Client: Which surface of the target, a GntR family transcriptional regulator from Verrucomicrobiota, does this 69-residue minibinder cover?

The target: MLLHLNPQSGLPLYRQMLRQIQERIAGGQLKAGEQLPSVRELSASLGVNPLTVAKVYQLLERDGTVETRRGQGTFVAAGKKPLAPAAQGRLLQPAVDQVVGEALHLGLPLSELQRLIEKTYADKSR

The starting binder: GDKAIDKFAKKFFKELKKFLNLSDKKYRKLLKKGLKAFIKFLEKHAKDGDYESAEEKFIDSDEFKELQQ

Predicted structure:
Amino acid sequence: MLLHLNPQSGLPLYRQMLRQIQERIAGGQLKAGEQLPSVRELSASLGVNPLTVAKVYQLLERDGTVETRRGQGTFVAAGKKPLAPAAQGRLLQPAVDQVVGEALHLGLPLSELQRLIEKTYADKSR
Amino acid sequence: GDKAIDKFAKKFFKELKKFLNLSDKKYRKLLKKGLKAFIKFLEKHAKDGDYESAEEKFIDSDEFKELQQ
């Protein structure tokens, strides 16, 4: 599993990892019941501290995104359990910050930004 | 109180033991390096018992990075 980490983005590495794993699950690149790399494998692949990787997997398990099978490893949770809204919000926060910042620079009122978001969501949902 | 902080902090390291697949010996070493420091961090940063927000700050901290060394 290849993740694209940027240590200079201002976003902590663990949040970048969390977001990208959740996006791969949401996009179907990681399917329910699929095994994730071990902490050692992912740590070596990304050059990231194993404690950080372990914490990422623990956060994913806490939110029901993954599950541990004793002696076998970590797997994408069986069945589609949506992330808690707070976890979804944390995943999207950097993109929301950027969009809001640009809207303020343009002078776009909040109501128009909300309308744009609603339209885009509807278009991409069907 | 103090018992809630201890319980939360011990759970944090127990889950690290699980995902890192640590032997009992390595786990005890990790606790010796980090448990007291994390409890102090929680005492300082967990406003209104929000241990999860303080935990997120700890993961970003140099203290957490140093646990691996």

Consultant: Mainly the target helix running from Pro50 to Arg62. It is nonpolar around Pro50, Leu51 and Ala54, then polar and charged at Lys55, Gln58, Glu61 and Arg62. The binder also covers target Asn49, Pro12, Tyr14 and Arg15. All structures and binding outcomes here are predicted, not measured.

Client: The starting binder is the current lead, then. What does the edit Gln68→Phe do to it?

Consultant: Predicted binding is weaker. Gln68, in the binder's tail, hydrogen-bonds to target Asn49 and rests against Pro50. Phenylalanine cannot make that side-chain bond, which may matter, but the variant has no reliable placement to inspect.

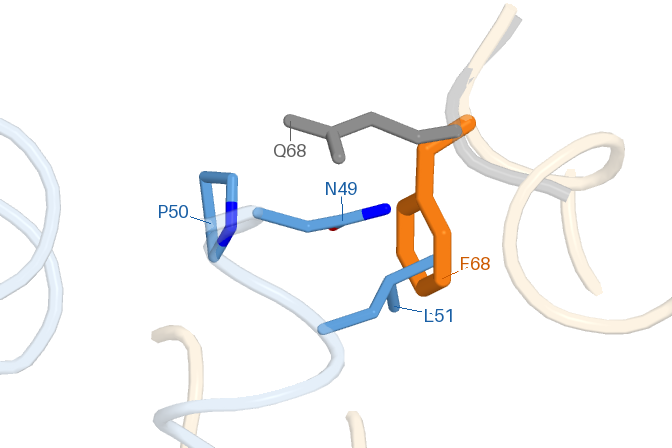
Gln68→Phe is overlaid on the earlier pose, with the old side chain gray, the new one orange and target Asn49, Pro50 and Leu51 blue. Dashes in these pictures mark polar contacts in a single prediction; only those that persist from model to model count as bonds in the text.

Client: What about Glu52→Asp + Glu55→Asn?

Consultant: The pair underperforms in silico. Both glutamates, on binder helix 3, form salt bridges with target Arg62, and Glu55 also pairs with target Lys55. Shortening one and neutralizing the other plausibly weakens that pairing, though the new arrangement is uncertain.

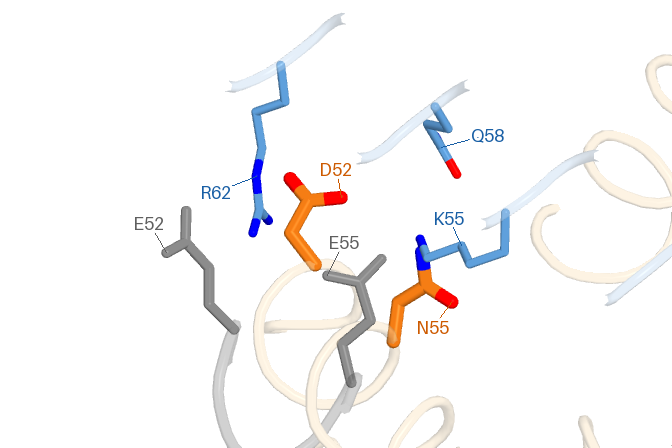
Glu52→Asp + Glu55→Asn is shown with target Lys55, Gln58 and Arg62.

Client: And Glu52→Arg + Asp60→Ser, on the same helix?

Consultant: Computed binding is about level, so the current lead stays. Arginine replaces the salt bridge to target Arg62 with a contact between like charges, while serine keeps the aspartate's contact with target Pro12. That particular bridge seems dispensable.

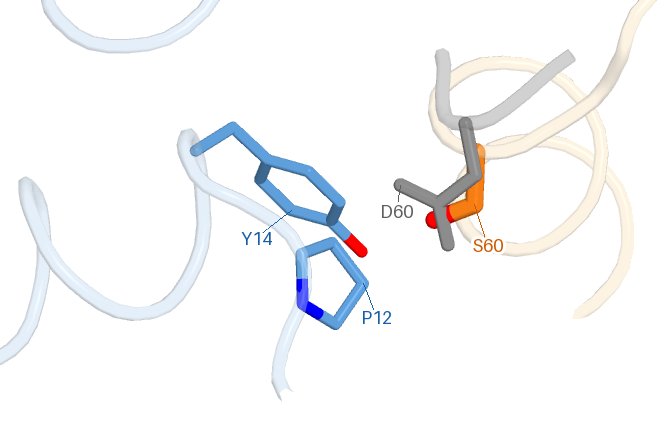
Asp60→Ser appears beside target Pro12 and Tyr14.

Client: How does Leu20→Tyr fare?

Consultant: It scores about the same and is not kept. Leu20, in the loop after binder helix 1, touches target Pro50, Leu51 and Ala54. The larger tyrosine touches only Leu51, and the binder sits differently, so similar outcomes can conceal different geometry.

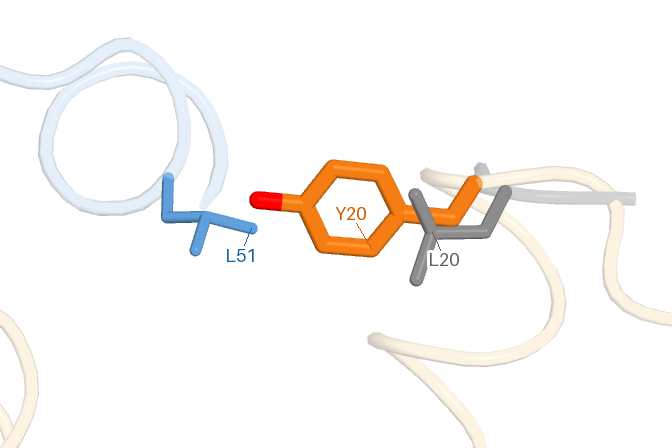
Leu20→Tyr is shown near target Leu51, with the old binder overlaid on the new pose.

Client: What comes of Glu15→Arg + Leu16→Gly?

Consultant: This is expected to be a weaker binder. On binder helix 1, Glu15 contacts target Gln58, and Leu16 lies against target Ala54 and Lys55. The variant cannot be placed reliably. Glycine removes a nonpolar side chain and tends to loosen helices, but the charge reversal could also contribute.

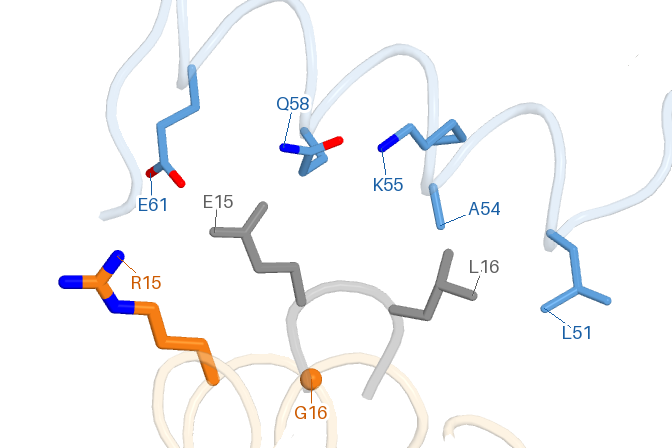
Glu15→Arg + Leu16→Gly is overlaid on the earlier pose by target Leu51, Ala54, Lys55, Gln58 and Glu61.

Client: What about Phe19→Tyr + Lys65→Glu?

Consultant: Computed binding goes up sharply, making this the current lead. On helix 1, tyrosine keeps the ring's contacts with target Ala54, Tyr57 and Gln58 and adds a hydrogen bond to Glu61. Position 65, on helix 4, goes from grazing target Asn49 to no steady contact. The hydroxyl is a likely contributor, though the edits are not separated.

Other contacts shift too. Binder Glu15 trades target Gln58 for a salt bridge with Arg62, binder Leu20 leaves target Pro50 and Leu51 for Val39, and binder Tyr27 reaches target Pro50.

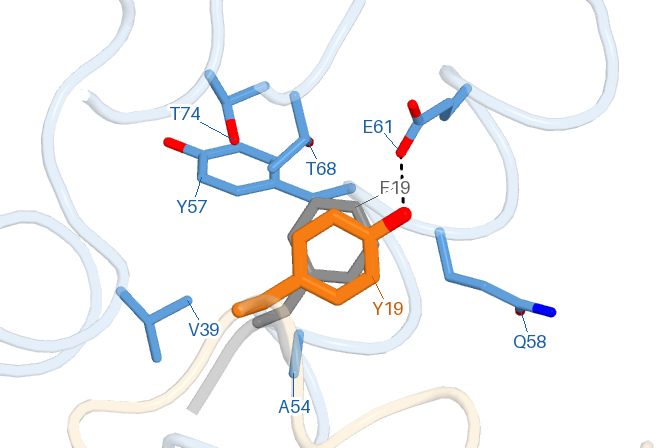
Phe19→Tyr is shown among target residues including Ala54, Tyr57, Gln58 and Glu61.

Client: From there, how does Leu30→Phe + Leu67→Val do?

Consultant: It is far inferior by the score. Leu30, on binder helix 2, sits against target Pro50 and Leu51, while Leu67 in the tail only brushes target Asn49 and Leu51. A ring might crowd that patch, but no dependable pose emerges to show it.

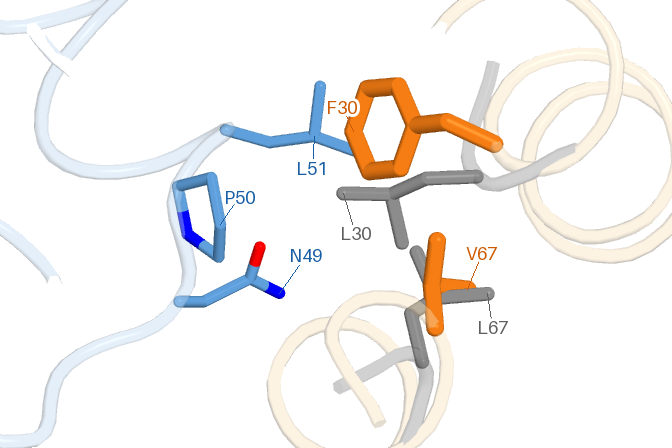
Leu30→Phe + Leu67→Val is overlaid on the earlier pose near target Asn49, Pro50 and Leu51.

Client: And Leu16→Ala + Phe64→Tyr?

Consultant: Predicted binding is much weaker. Binder Leu16 covers target Ala54 and Lys55. Phe64, on helix 4, covers target Leu51 and Thr52, with a backbone hydrogen bond to Asn49. The new contacts are uncertain, so lost bulk at 16 or a poorly accommodated hydroxyl at 64 could be responsible.

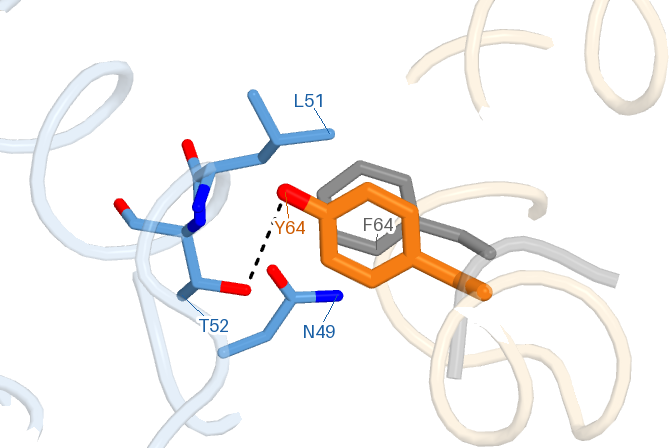
Phe64→Tyr appears with target Asn49, Leu51 and Thr52.

Client: What does Glu56→Gln do?

Consultant: It underperforms badly in silico. This helix 3 glutamate only skims target Arg15, and glutamine skims Tyr14 and Arg15. Elsewhere, binder Lys18, Leu20 and Tyr27 lose target Thr68, Val39 and Pro50, respectively. The local contacts do not explain so large a drop.

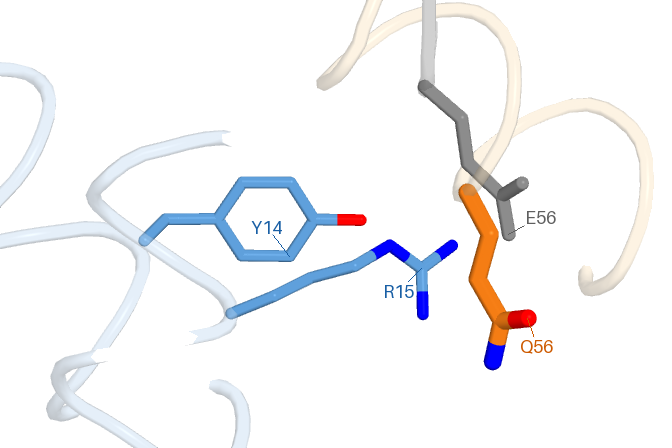
Glu56→Gln is shown beside target Tyr14 and Arg15.

Client: How about Lys18→Arg + Leu31→Tyr?

Consultant: Computed binding goes down steeply. Binder Lys18 forms a salt bridge with target Glu61 and touches Thr68, while Leu31, on helix 2, just reaches target Leu51. Both replacements are bulkier and may fit poorly, but the variant's placement is unresolved.

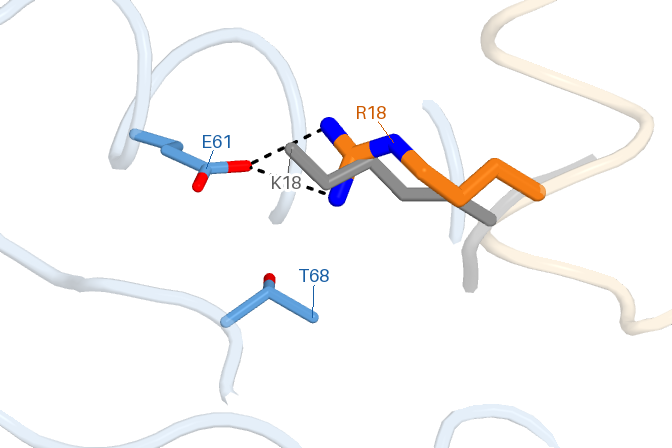
Lys18→Arg appears with target Glu61 and Thr68.

Client: What happens with Gln68→Asp?

Consultant: It outperforms in silico and becomes the current lead. Glutamine touches target Asn49 and hydrogen-bonds to its backbone. Aspartate gives up that bond but touches both Asn49 and Pro50, and binder Glu65 now meets target Leu13. A compact polar residue seems to suit this spot, even without the bond.

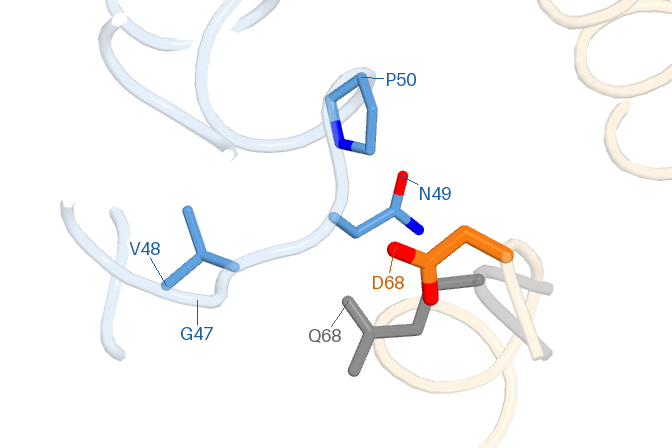
Gln68→Asp is shown by target Gly47, Val48, Asn49 and Pro50.

Client: And the step Leu20→Met + Leu30→Ile?

Consultant: It is inferior by the score. Binder position 20 moves from target Val39 to Leu51 and Ala54, while position 30 keeps target Leu51 but loses Pro50. Binder Glu15 gains a hydrogen bond to target Gln58, and binder Tyr27 meets target Arg40, apparently without compensating. Isoleucine's earlier branching may fit less well.

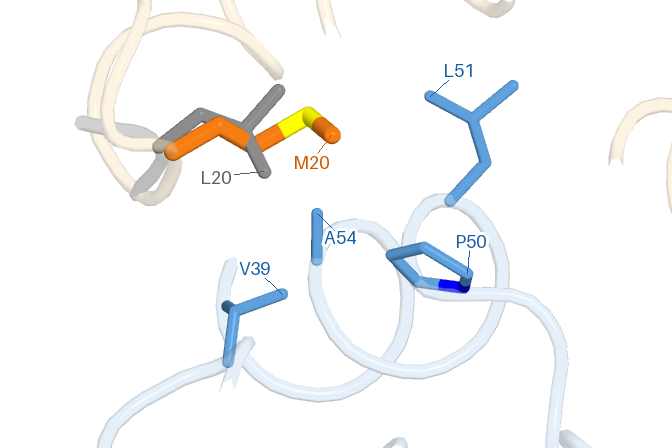
Leu20→Met appears among target Val39, Pro50, Leu51 and Ala54.

Client: What about Ser53→Ala + Glu56→Gln?

Consultant: Predicted binding is stronger, and both edits join the current lead. Binder Glu56 has no steady contact, whereas Gln56 hydrogen-bonds to target Tyr14. Position 53 has no steady target contact either way, though alanine may stabilize helix 3. Since Glu56→Gln alone fares badly in the earlier design, its value seems to depend on context, perhaps binder Ala53 or Asp68.

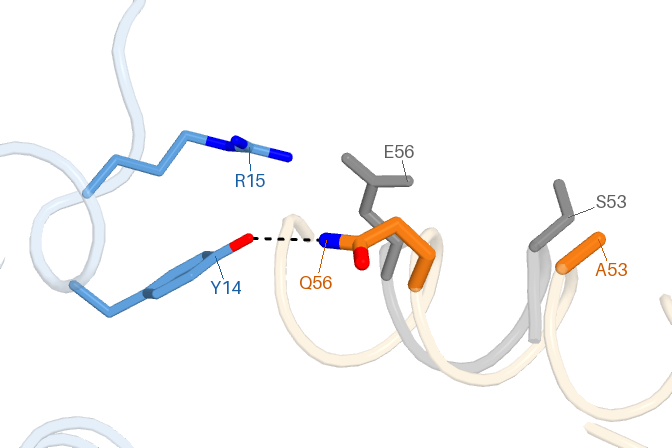
Ser53→Ala + Glu56→Gln is shown with target Tyr14 and Arg15.

Client: How does Asp2→Asn + Leu31→Trp compare?

Consultant: Computed binding goes down. Binder position 2 stays off the interface, and tryptophan loses the leucine's contact with target Leu51, perhaps through excess bulk. Binder Phe13 picks up Leu51, binder Leu20 shifts from target Val39 to Pro50 and Ala54, and binder Glu65 loses a backbone hydrogen bond to target Asn49.

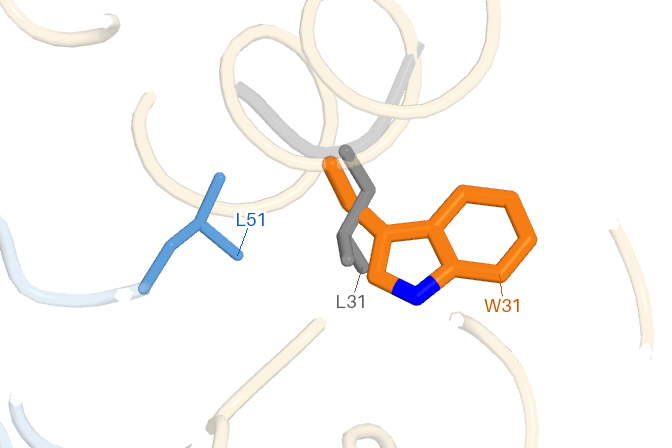
Leu31→Trp appears with target Leu51.

Client: And Phe12→Trp, on helix 1?

Consultant: That is expected to be a weaker binder. Either ring lies against target Lys55, and binder Leu20 gains a contact with target Ala54. The contacts offer no clear reason for the decline.

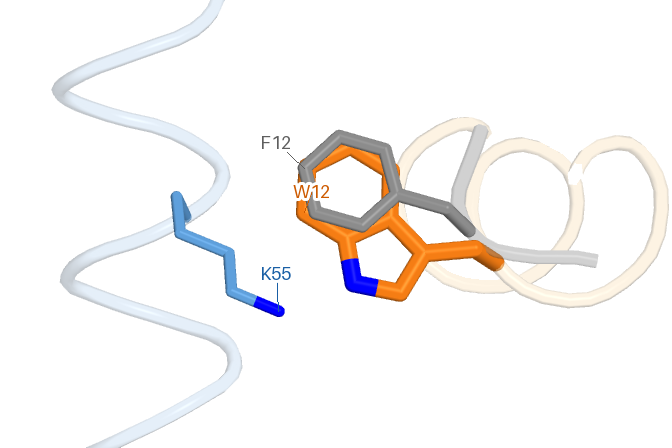
Phe12→Trp is shown beside target Lys55.

Client: What does Glu15→Tyr + Leu16→Val give?

Consultant: Much weaker predicted binding. Binder Glu15 hydrogen-bonds to target Gln58 and pairs with Arg62, whereas tyrosine merely touches Gln58. Binder Leu16 spans target Ala54, Lys55 and Gln58, but valine reaches only Ala54. Binder Leu31 also loses target Leu51. Lost charge pairing and shorter reach could both count.

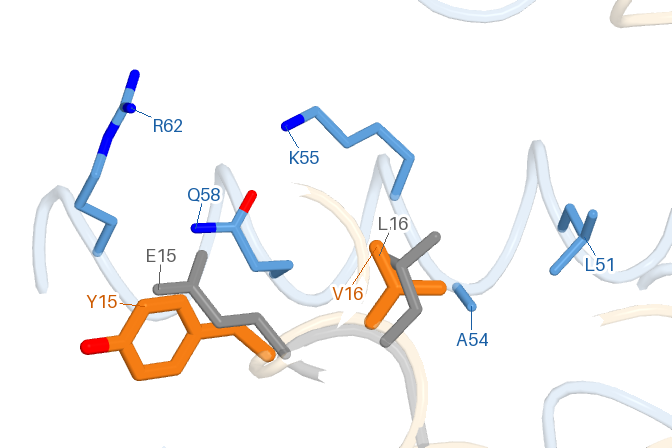
Glu15→Tyr + Leu16→Val appears with target Leu51, Ala54, Lys55, Gln58 and Arg62.

Client: How about Leu20→Met + Glu66→Lys?

Consultant: The score is essentially unchanged, and the current lead stands. Methionine exchanges target Val39 for Pro50, Leu51 and Ala54, while binder position 66 grazes target Asn49 either way. Binder Phe13 and Leu67 gain target Leu51, and binder Tyr27 gains target Arg40. Methionine looks tolerable, casting some suspicion on its earlier partner, Leu30→Ile.

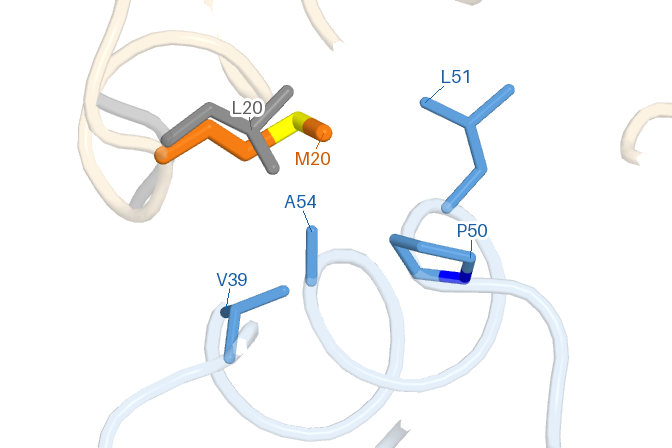
Leu20→Met is shown with target Val39, Pro50, Leu51 and Ala54.

Client: What happens with Tyr19→His?

Consultant: It underperforms in silico. Histidine keeps the contacts with target Ala54, Tyr57 and Gln58 but lacks the hydrogen bond to Glu61. Phenylalanine lacks it too, supporting the inference that tyrosine's far-reaching hydroxyl matters.

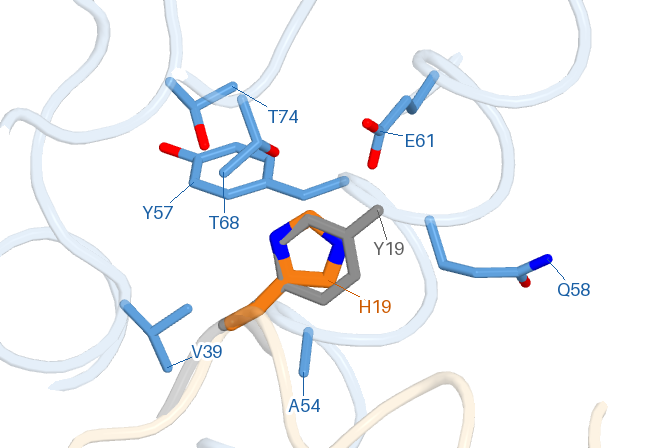
Tyr19→His appears among target residues including Ala54, Tyr57, Gln58 and Glu61.

Client: And Leu20→Trp + Asp68→Leu?

Consultant: It is markedly inferior by the score. Binder Leu20 touches target Val39, and binder Asp68 touches target Asn49 and Pro50, but the variant finds no trustworthy position. Too much bulk at 20 or lost polarity at 68 are both plausible causes.

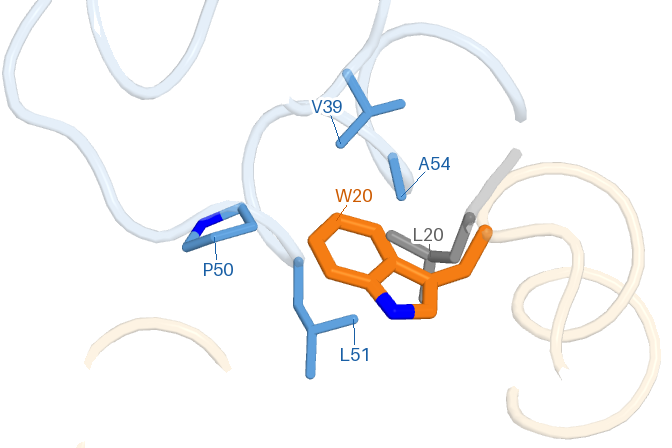
Leu20→Trp is shown with target Val39, Pro50, Leu51 and Ala54.

Client: Which design comes out best overall?

Consultant: The one carrying Phe19→Tyr + Ser53→Ala + Glu56→Gln + Lys65→Glu + Gln68→Asp. Its predicted binding is far stronger than the starting binder's, and its interface is modelled with confidence.

Its sequence: GDKAIDKFAKKFFKELKKYLNLSDKKYRKLLKKGLKAFIKFLEKHAKDGDYEAAEQKFIDSDEFEELDQ

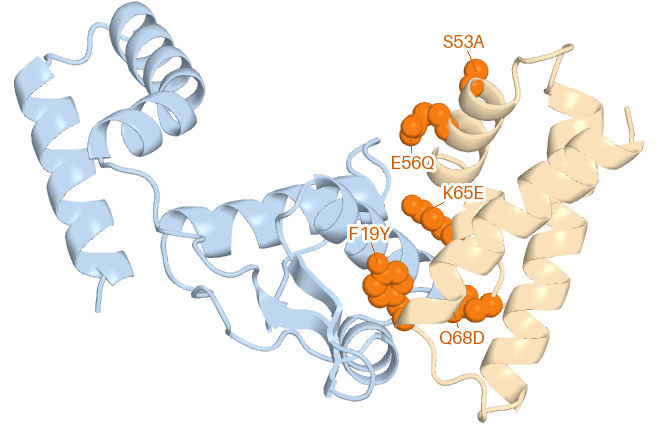
The final complex shows the target in pale blue, the binder in pale orange and the side chains that differ from the start as orange spheres.

Client: So what does this target want from a binder?

Consultant: On binder helix 1, the predictions favor phenylalanine at 12 and leucine at 16 against target Lys55, and tyrosine at 19 reaching target Glu61. Complementary charges surround them: binder Glu15, Lys18 and Glu55 pair with target Arg62, Glu61 and Lys55, respectively.

Over target Pro50 and Leu51, they favor binder Tyr27, Leu30, Leu31 and Phe64, with a compact polar Asp68 beside target Asn49. Binder Gln56, accompanied by Ala53, joins Ile59 and Asp60 around target Tyr14. Binder position 20 is more tolerant, accepting methionine or tyrosine in some settings without gain.

The predictions disfavor tryptophan at binder position 12, histidine at 19 and hydrophobic residues at 68. They also argue against shrinking Leu16, removing the charge at 15 or 55, and putting aromatic rings at 30 or 31, although those warnings rest on paired edits.